Nanobody design against a bacterial anti-sigma factor antagonist

The binder covers a mostly helical surface on a bacterial anti-sigma factor antagonist, where nonpolar and aromatic side chains sit among small polar ones and an arginine projects from a loop. The binder is a 112-residue nanobody, numbered sequentially along its chain rather than by an antibody scheme. All structures and binding outcomes here are computed, and none has been measured.

Target: MQMRSFWDQDVYVIELAGKLMGGPDSEGFHSQVKEAVQRGGRNVIVDLRGVDWLNSWGVGLLVSAYTTIKNSGGQLALVGCSPKVMTVFKMTRFDSVFIFADSVTGAVSKF

Starting binder: EVQLVESGGGLVQAGGSLRLSCVASGISIKNDILAWYRQPPGNERDWVATILFDVARYADSVKGRFTVSRDNAKNTLYLQMNSLEPEDTATYYCWDQNAKIWGQGTLVTVSS

In the starting model, the binder's I33 in CDR1 rests against target S56, V59, T92 and F94. CDR2 lies across target V63, S64, Y66, R93 and F94, framework W47 meets R93, and N98 in CDR3 touches W57. Each round edits the best design so far, called the reference.

The first round makes F53H in CDR2, and the variant is predicted to lose affinity. The phenylalanine lies against target V63 and S64, whereas histidine hydrogen bonds to S64 and gives up V63. Binder L52 gains contact with target G60. Nonpolar cover of V63 seems to be worth more than the new bond.

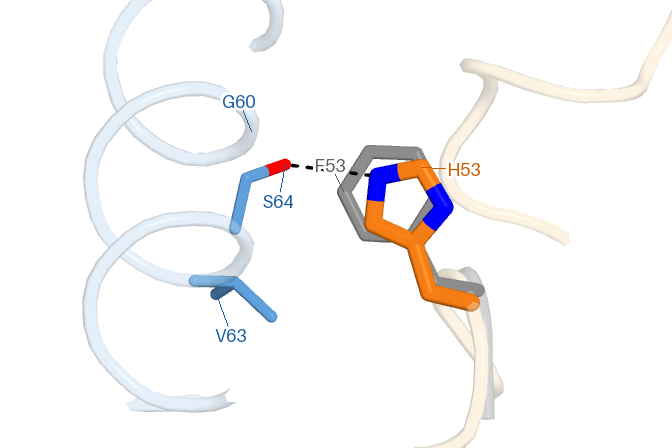
F53H beside target G60, V63 and S64, with the old side chain gray, the new one orange and target residues blue. Only one of the repeated predictions is pictured each time, with dashes for its possible hydrogen bonds; the text goes by what most predictions agree on, which may be fewer bonds.

The next round combines F53I, D54Y and R57W in CDR2, and the predicted effect is severely detrimental. In the reference, F53 covers target V63 and S64, D54 grazes T67, and R57 leans on R93. The variant has no reliable modelled placement, so its contacts are unknown and no single edit can be blamed.

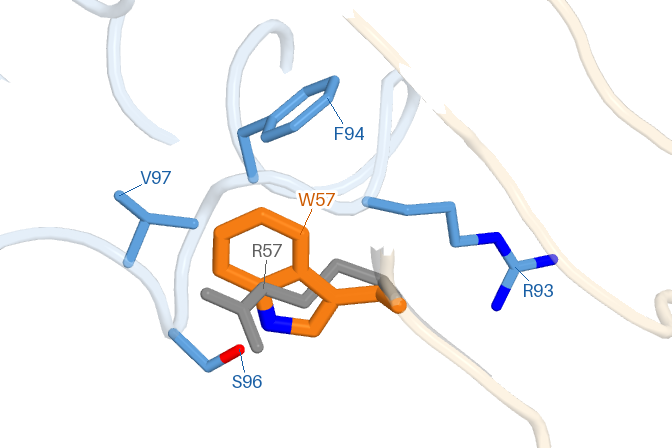
R57W near target R93, F94, S96 and V97, with the variant laid onto the earlier design's pose.

With Q97E in CDR3, the binder may well hold the target more tightly, the prediction suggests. Glutamine only brushes target S56 and T92, while glutamate settles against T92, and binder R57 gains a hydrogen bond to the backbone of target R93. The two side chains are nearly the same size, so charge is a plausible cause, although no salt bridge appears. Q97E enters the reference.

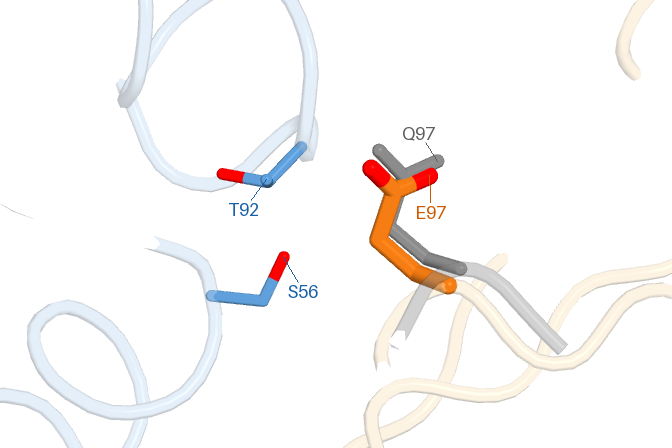
Q97E with target S56 and T92.

If D54N is introduced in CDR2, binding is expected to stay about the same. Aspartate and asparagine both just graze target T67, so charge at this peripheral position appears to matter little. The reference keeps D54.

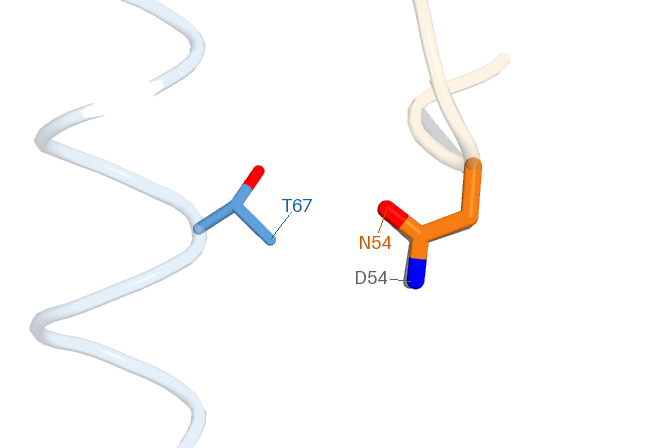
D54N next to target T67.

With E97Y in CDR3, the binder underperforms the reference in the prediction. Tyrosine keeps the contact with target T92, reaches M91 and hydrogen bonds to its backbone, but binder T50 loses touch with target R93. The added contacts apparently fail to make up for that shift or for the missing acid, and E97 stays.

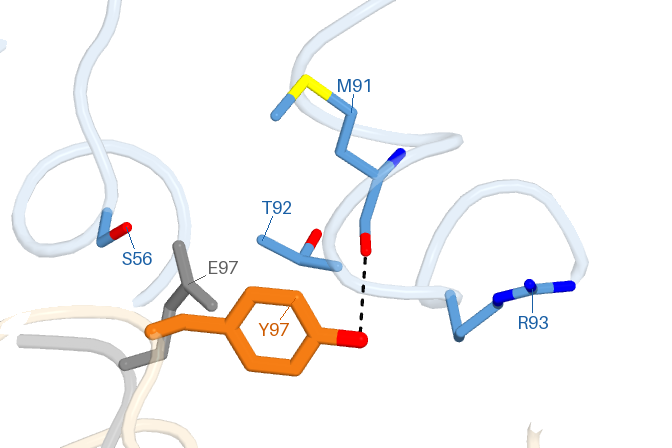
E97Y among target S56, M91, T92 and R93.

Next comes A99L in CDR3, and this variant is computed to bind more tightly than the reference. Alanine has no consistent contact with the target, whereas leucine reaches W57. A larger aliphatic side chain can shield part of the indole ring from water, which probably explains the gain. A99L is carried forward alongside Q97E.

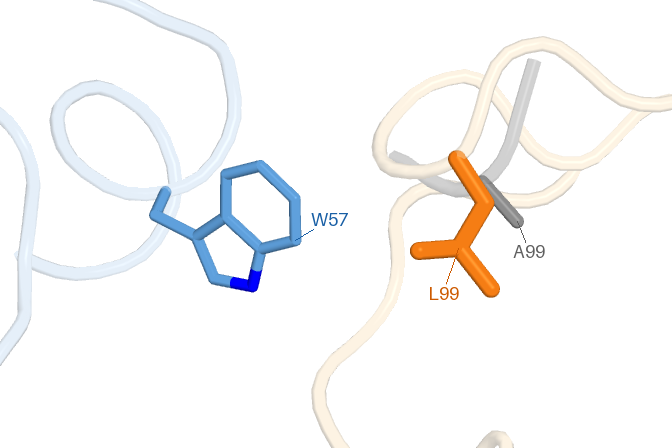
A99L beside target W57.

The L99I variant, at the same position, is predicted to keep the affinity of the reference. Isoleucine lies against target W57 as leucine does, suggesting that nonpolar bulk matters here more than where the side chain branches. L99 is retained.

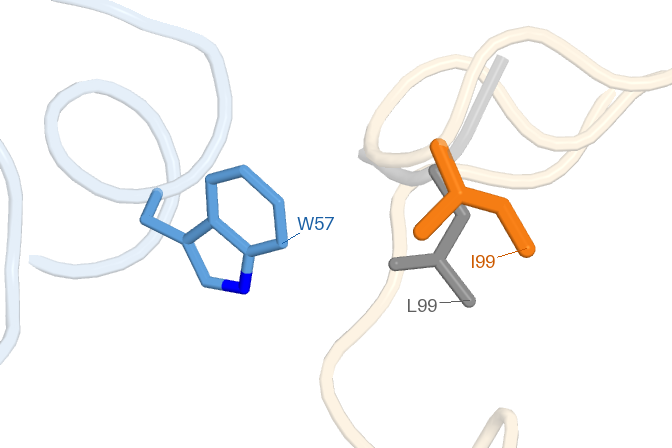
L99I with target W57.

The following round joins I33V in CDR1 with L52Q and R57S in CDR2, and the computed effect is strongly detrimental. In the reference, I33 meets target S56, V59, T92 and F94, L52 covers V63 and F94, and R57 hydrogen bonds to S96 and the R93 backbone. The variant cannot be placed with any certainty. Less nonpolar surface around F94 is a reasonable suspect, but the edits cannot be separated, and none is kept.

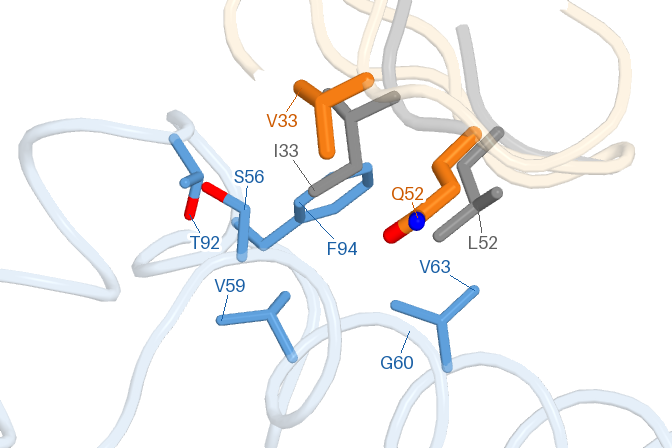
L52Q and I33V with target S56, V59, G60, V63, T92 and F94.

Taken alone, N98G in CDR3 may well leave the binder far weaker, according to the prediction. Asparagine fits against target S56 and W57, which glycine hardly reaches, and a new contact between binder L52 and target G60 does not compensate. Removing the side chain probably leaves a gap and may also loosen the loop.

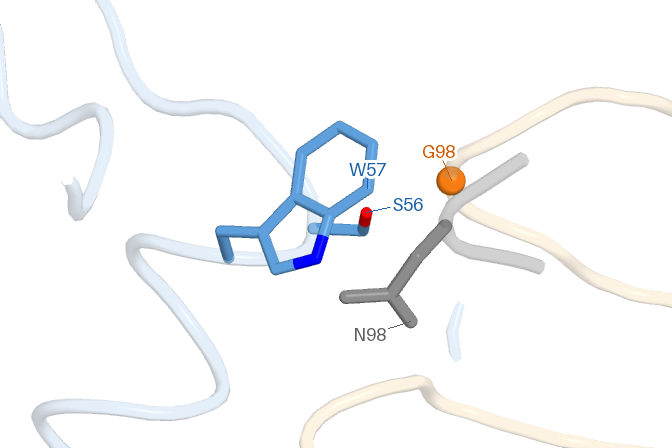
N98G near target S56 and W57.

If E97L is made in CDR3, binding is expected to weaken. Leucine touches target T92 just as glutamate does, while binder N98 exchanges its packing against target S56 for a hydrogen bond. Together with the glutamine and tyrosine results, this suggests that the acid contributes something beyond contact with T92. The reference keeps E97.

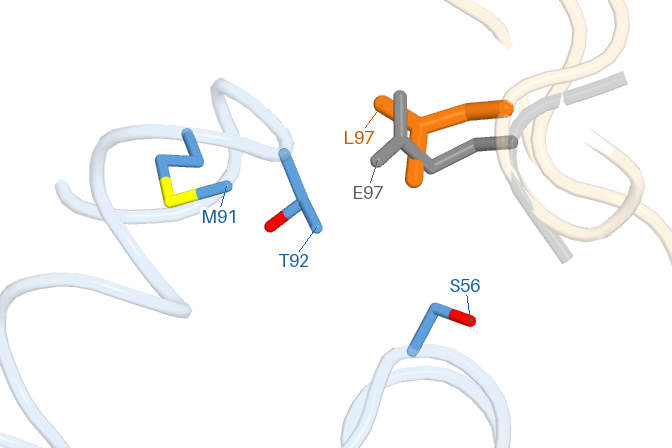
E97L alongside target S56, M91 and T92.

With I33Q in CDR1, the binder is predicted to fall far short of the reference. Glutamine still meets target T92 and F94 but lets go of S56 and V59. Binder T50 also loses target R93, and N98 loses its packing on S56. A flexible, polar side chain appears to fill this largely nonpolar site poorly, unsettling other contacts too.

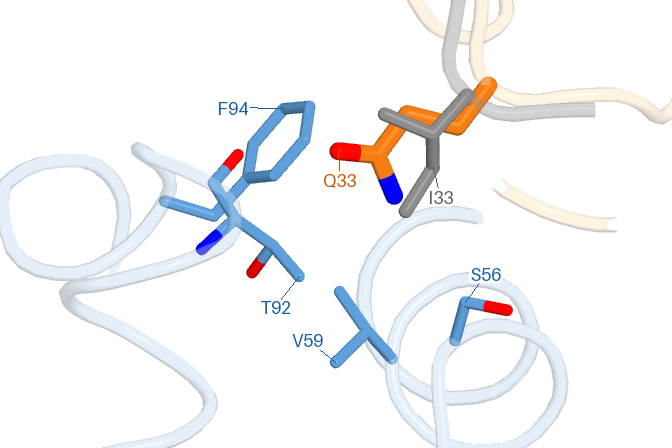
I33Q among target S56, V59, T92 and F94.

Set against the reference, the N98K variant in CDR3 is modelled as binding much more weakly. Where asparagine nestles against target S56 and W57, lysine only skims S56, although binder L52 picks up target G60. Since lengthening and removing this side chain both cost the same contacts, the position seems to need a compact residue that fits closely.

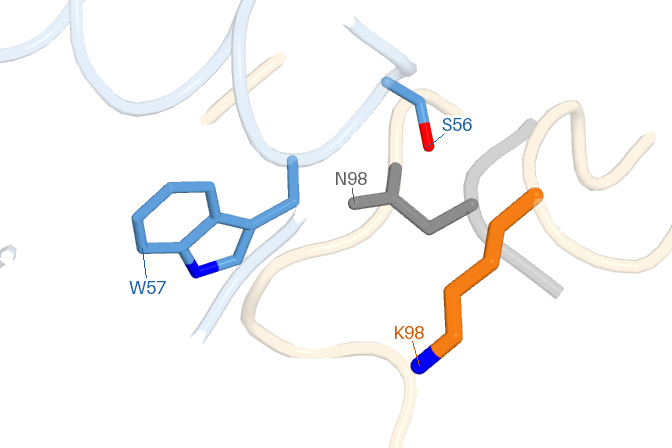
N98K near target S56 and W57.

The I33L variant in CDR1 is predicted to lose a great deal of affinity. Like glutamine, leucine keeps target T92 and F94 and loses S56 and V59. Binder L52 and F53 gain target V59 and G60 respectively, while E97 comes away from T92 and N98 from S56. Leucine matches isoleucine in size and is similarly nonpolar, so shape is the likely issue: isoleucine branches next to the backbone, and leucine one carbon further out. I33 stays.

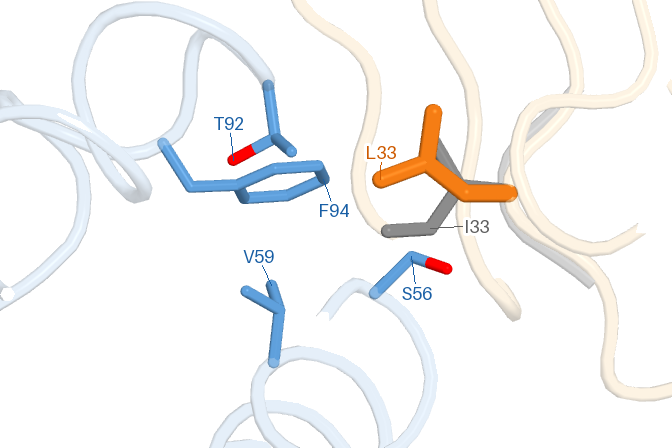
I33L with target S56, V59, T92 and F94.

The next round brings together D32Y in CDR1, R57V in CDR2 and E97D in CDR3, and the predicted effect is favorable. Tyrosine lies against target W57, which D32 hardly touches. Valine gives up the arginine's hydrogen bonds to target S96 and the R93 backbone, and rests against R93 instead. Aspartate trades glutamate's contact with target T92 for hydrogen bonds to S56, through both backbone and side chain. Binder L52 also gains target G60.

Aromatic packing on W57, removal of a positive charge beside R93 and a short acid paired with a serine are all plausible benefits, but no variant isolates them. All three edits join L99 in the new reference.

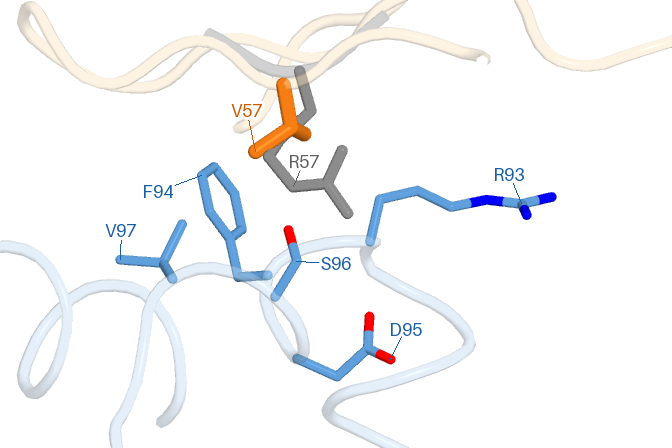
R57V with target R93, F94, D95, S96 and V97.

On its own, V57W in CDR2 may well bind far less tightly in the modelled comparison. Valine sits against target R93, but tryptophan turns up against G60, V63 and S64 because the whole binder adopts a different pose. The rigid ring may be too bulky for the original site, where the long but flexible arginine is accommodated. That would also fit the earlier combination containing R57W. V57 remains.

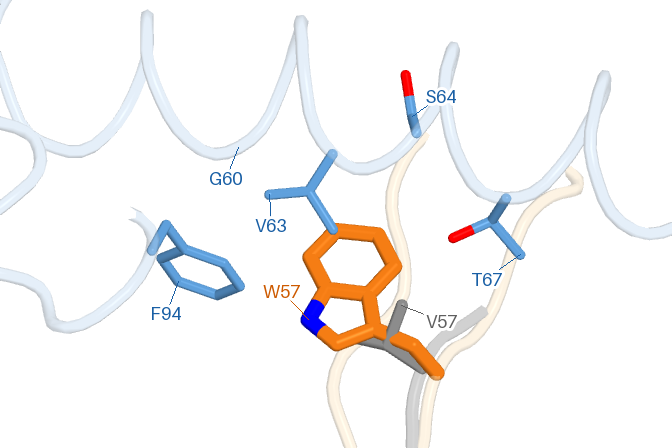
V57W with target G60, V63, S64, T67 and F94, with the old binder laid onto the new pose.

If N31W and I33V in CDR1 are introduced with L52I in CDR2, binding is expected to weaken. Tryptophan, like asparagine, only brushes target W57. Valine loses the isoleucine's contact with target V59 and scarcely reaches S56 and F94. I52 keeps V63 and F94 but drops G60, while binder V57 gains F94. Thinner packing at position 33 would fit the other edits there, though this combination cannot establish the cause. The reference is unchanged.

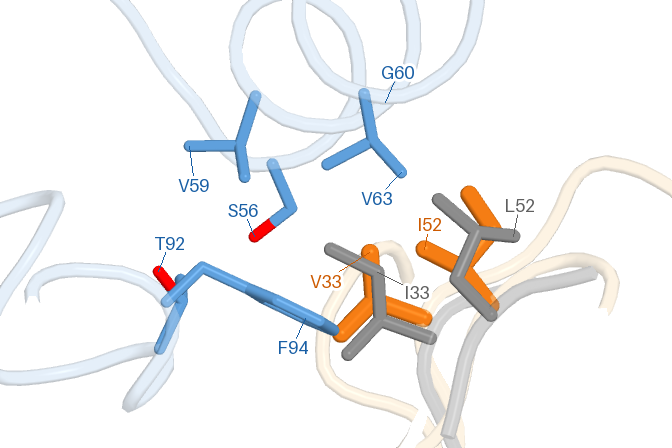
L52I and I33V among target S56, V59, G60, V63, T92 and F94.

With V55G in CDR2, the binder is computed to underperform the reference by a wide margin. Valine occupies a nonpolar patch formed by target V63, Y66, F94 and V97, and without it the modelling finds no dependable binding arrangement. The side chain probably anchors CDR2, although glycine's flexibility could also contribute.

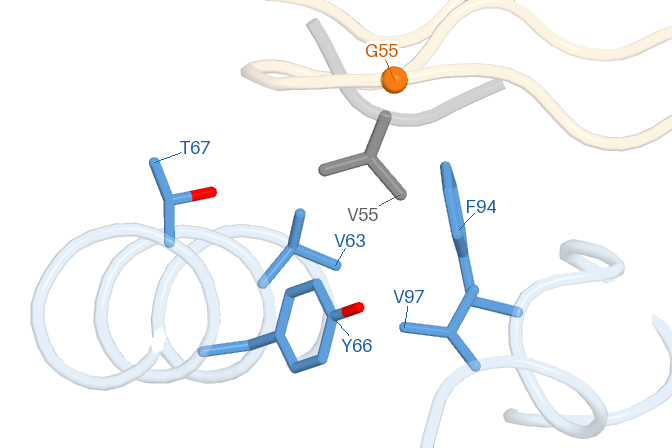
V55G near target V63, Y66, T67, F94 and V97, with the variant laid onto the earlier design's pose.

For N98D in CDR3, the comparison predicts much weaker binding. Aspartate hydrogen bonds to target S56 but loses the asparagine's packing on S56 and W57. Binder Y32, I33 and L52 also lose target W57, V59 and G60 respectively, while F53 gains G60. Compact size is evidently not enough, and a neutral amide may suit this site better than a charge next to binder D97. N98 stays.

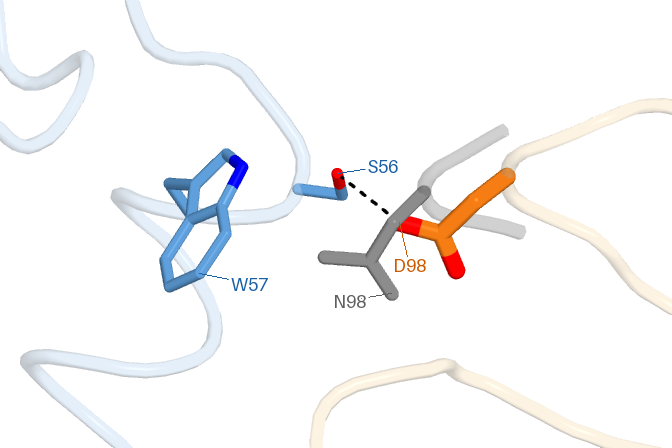
N98D beside target S56 and W57.

The best design overall carries D32Y, R57V, Q97D and A99L. It is predicted to bind far better than the starting binder, and its interface is modelled with confidence.

Final binder: EVQLVESGGGLVQAGGSLRLSCVASGISIKNYILAWYRQPPGNERDWVATILFDVAVYADSVKGRFTVSRDNAKNTLYLQMNSLEPEDTATYYCWDDNLKIWGQGTLVTVSS

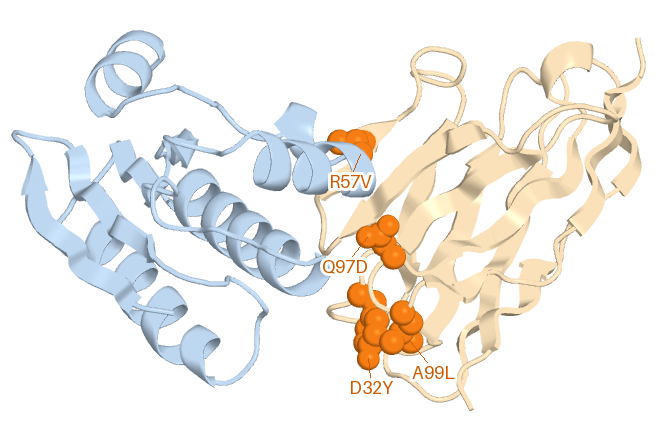
The whole final complex, with the target pale blue, the binder pale orange and side chains that differ from the start as orange spheres.

The predictions favor a closely fitted nonpolar core over target V59, V63, Y66, F94 and V97. On the binder, that means isoleucine specifically at 33, valine filling the patch at 55, and phenylalanine rather than histidine at 53. L52 and T50 complete the cover of F94, and W47, T50 and V57 meet target R93, though the individual worth of these residues is not isolated.

Around target S56 and W57, the predictions favor asparagine at binder position 98 and an acid at 97. Leucine or isoleucine suits 99, although L99 is not among the final model's main contacts. Y32, V57 and D97 are supported only as a group, and position 54 accepts aspartate or asparagine.

The edits to avoid, on these predictions, are those that reshape I33, strip away V55, replace N98, or put tryptophan at 57 or tyrosine or leucine at 97. A new hydrogen bond is not expected to pay on this surface when it costs existing packing.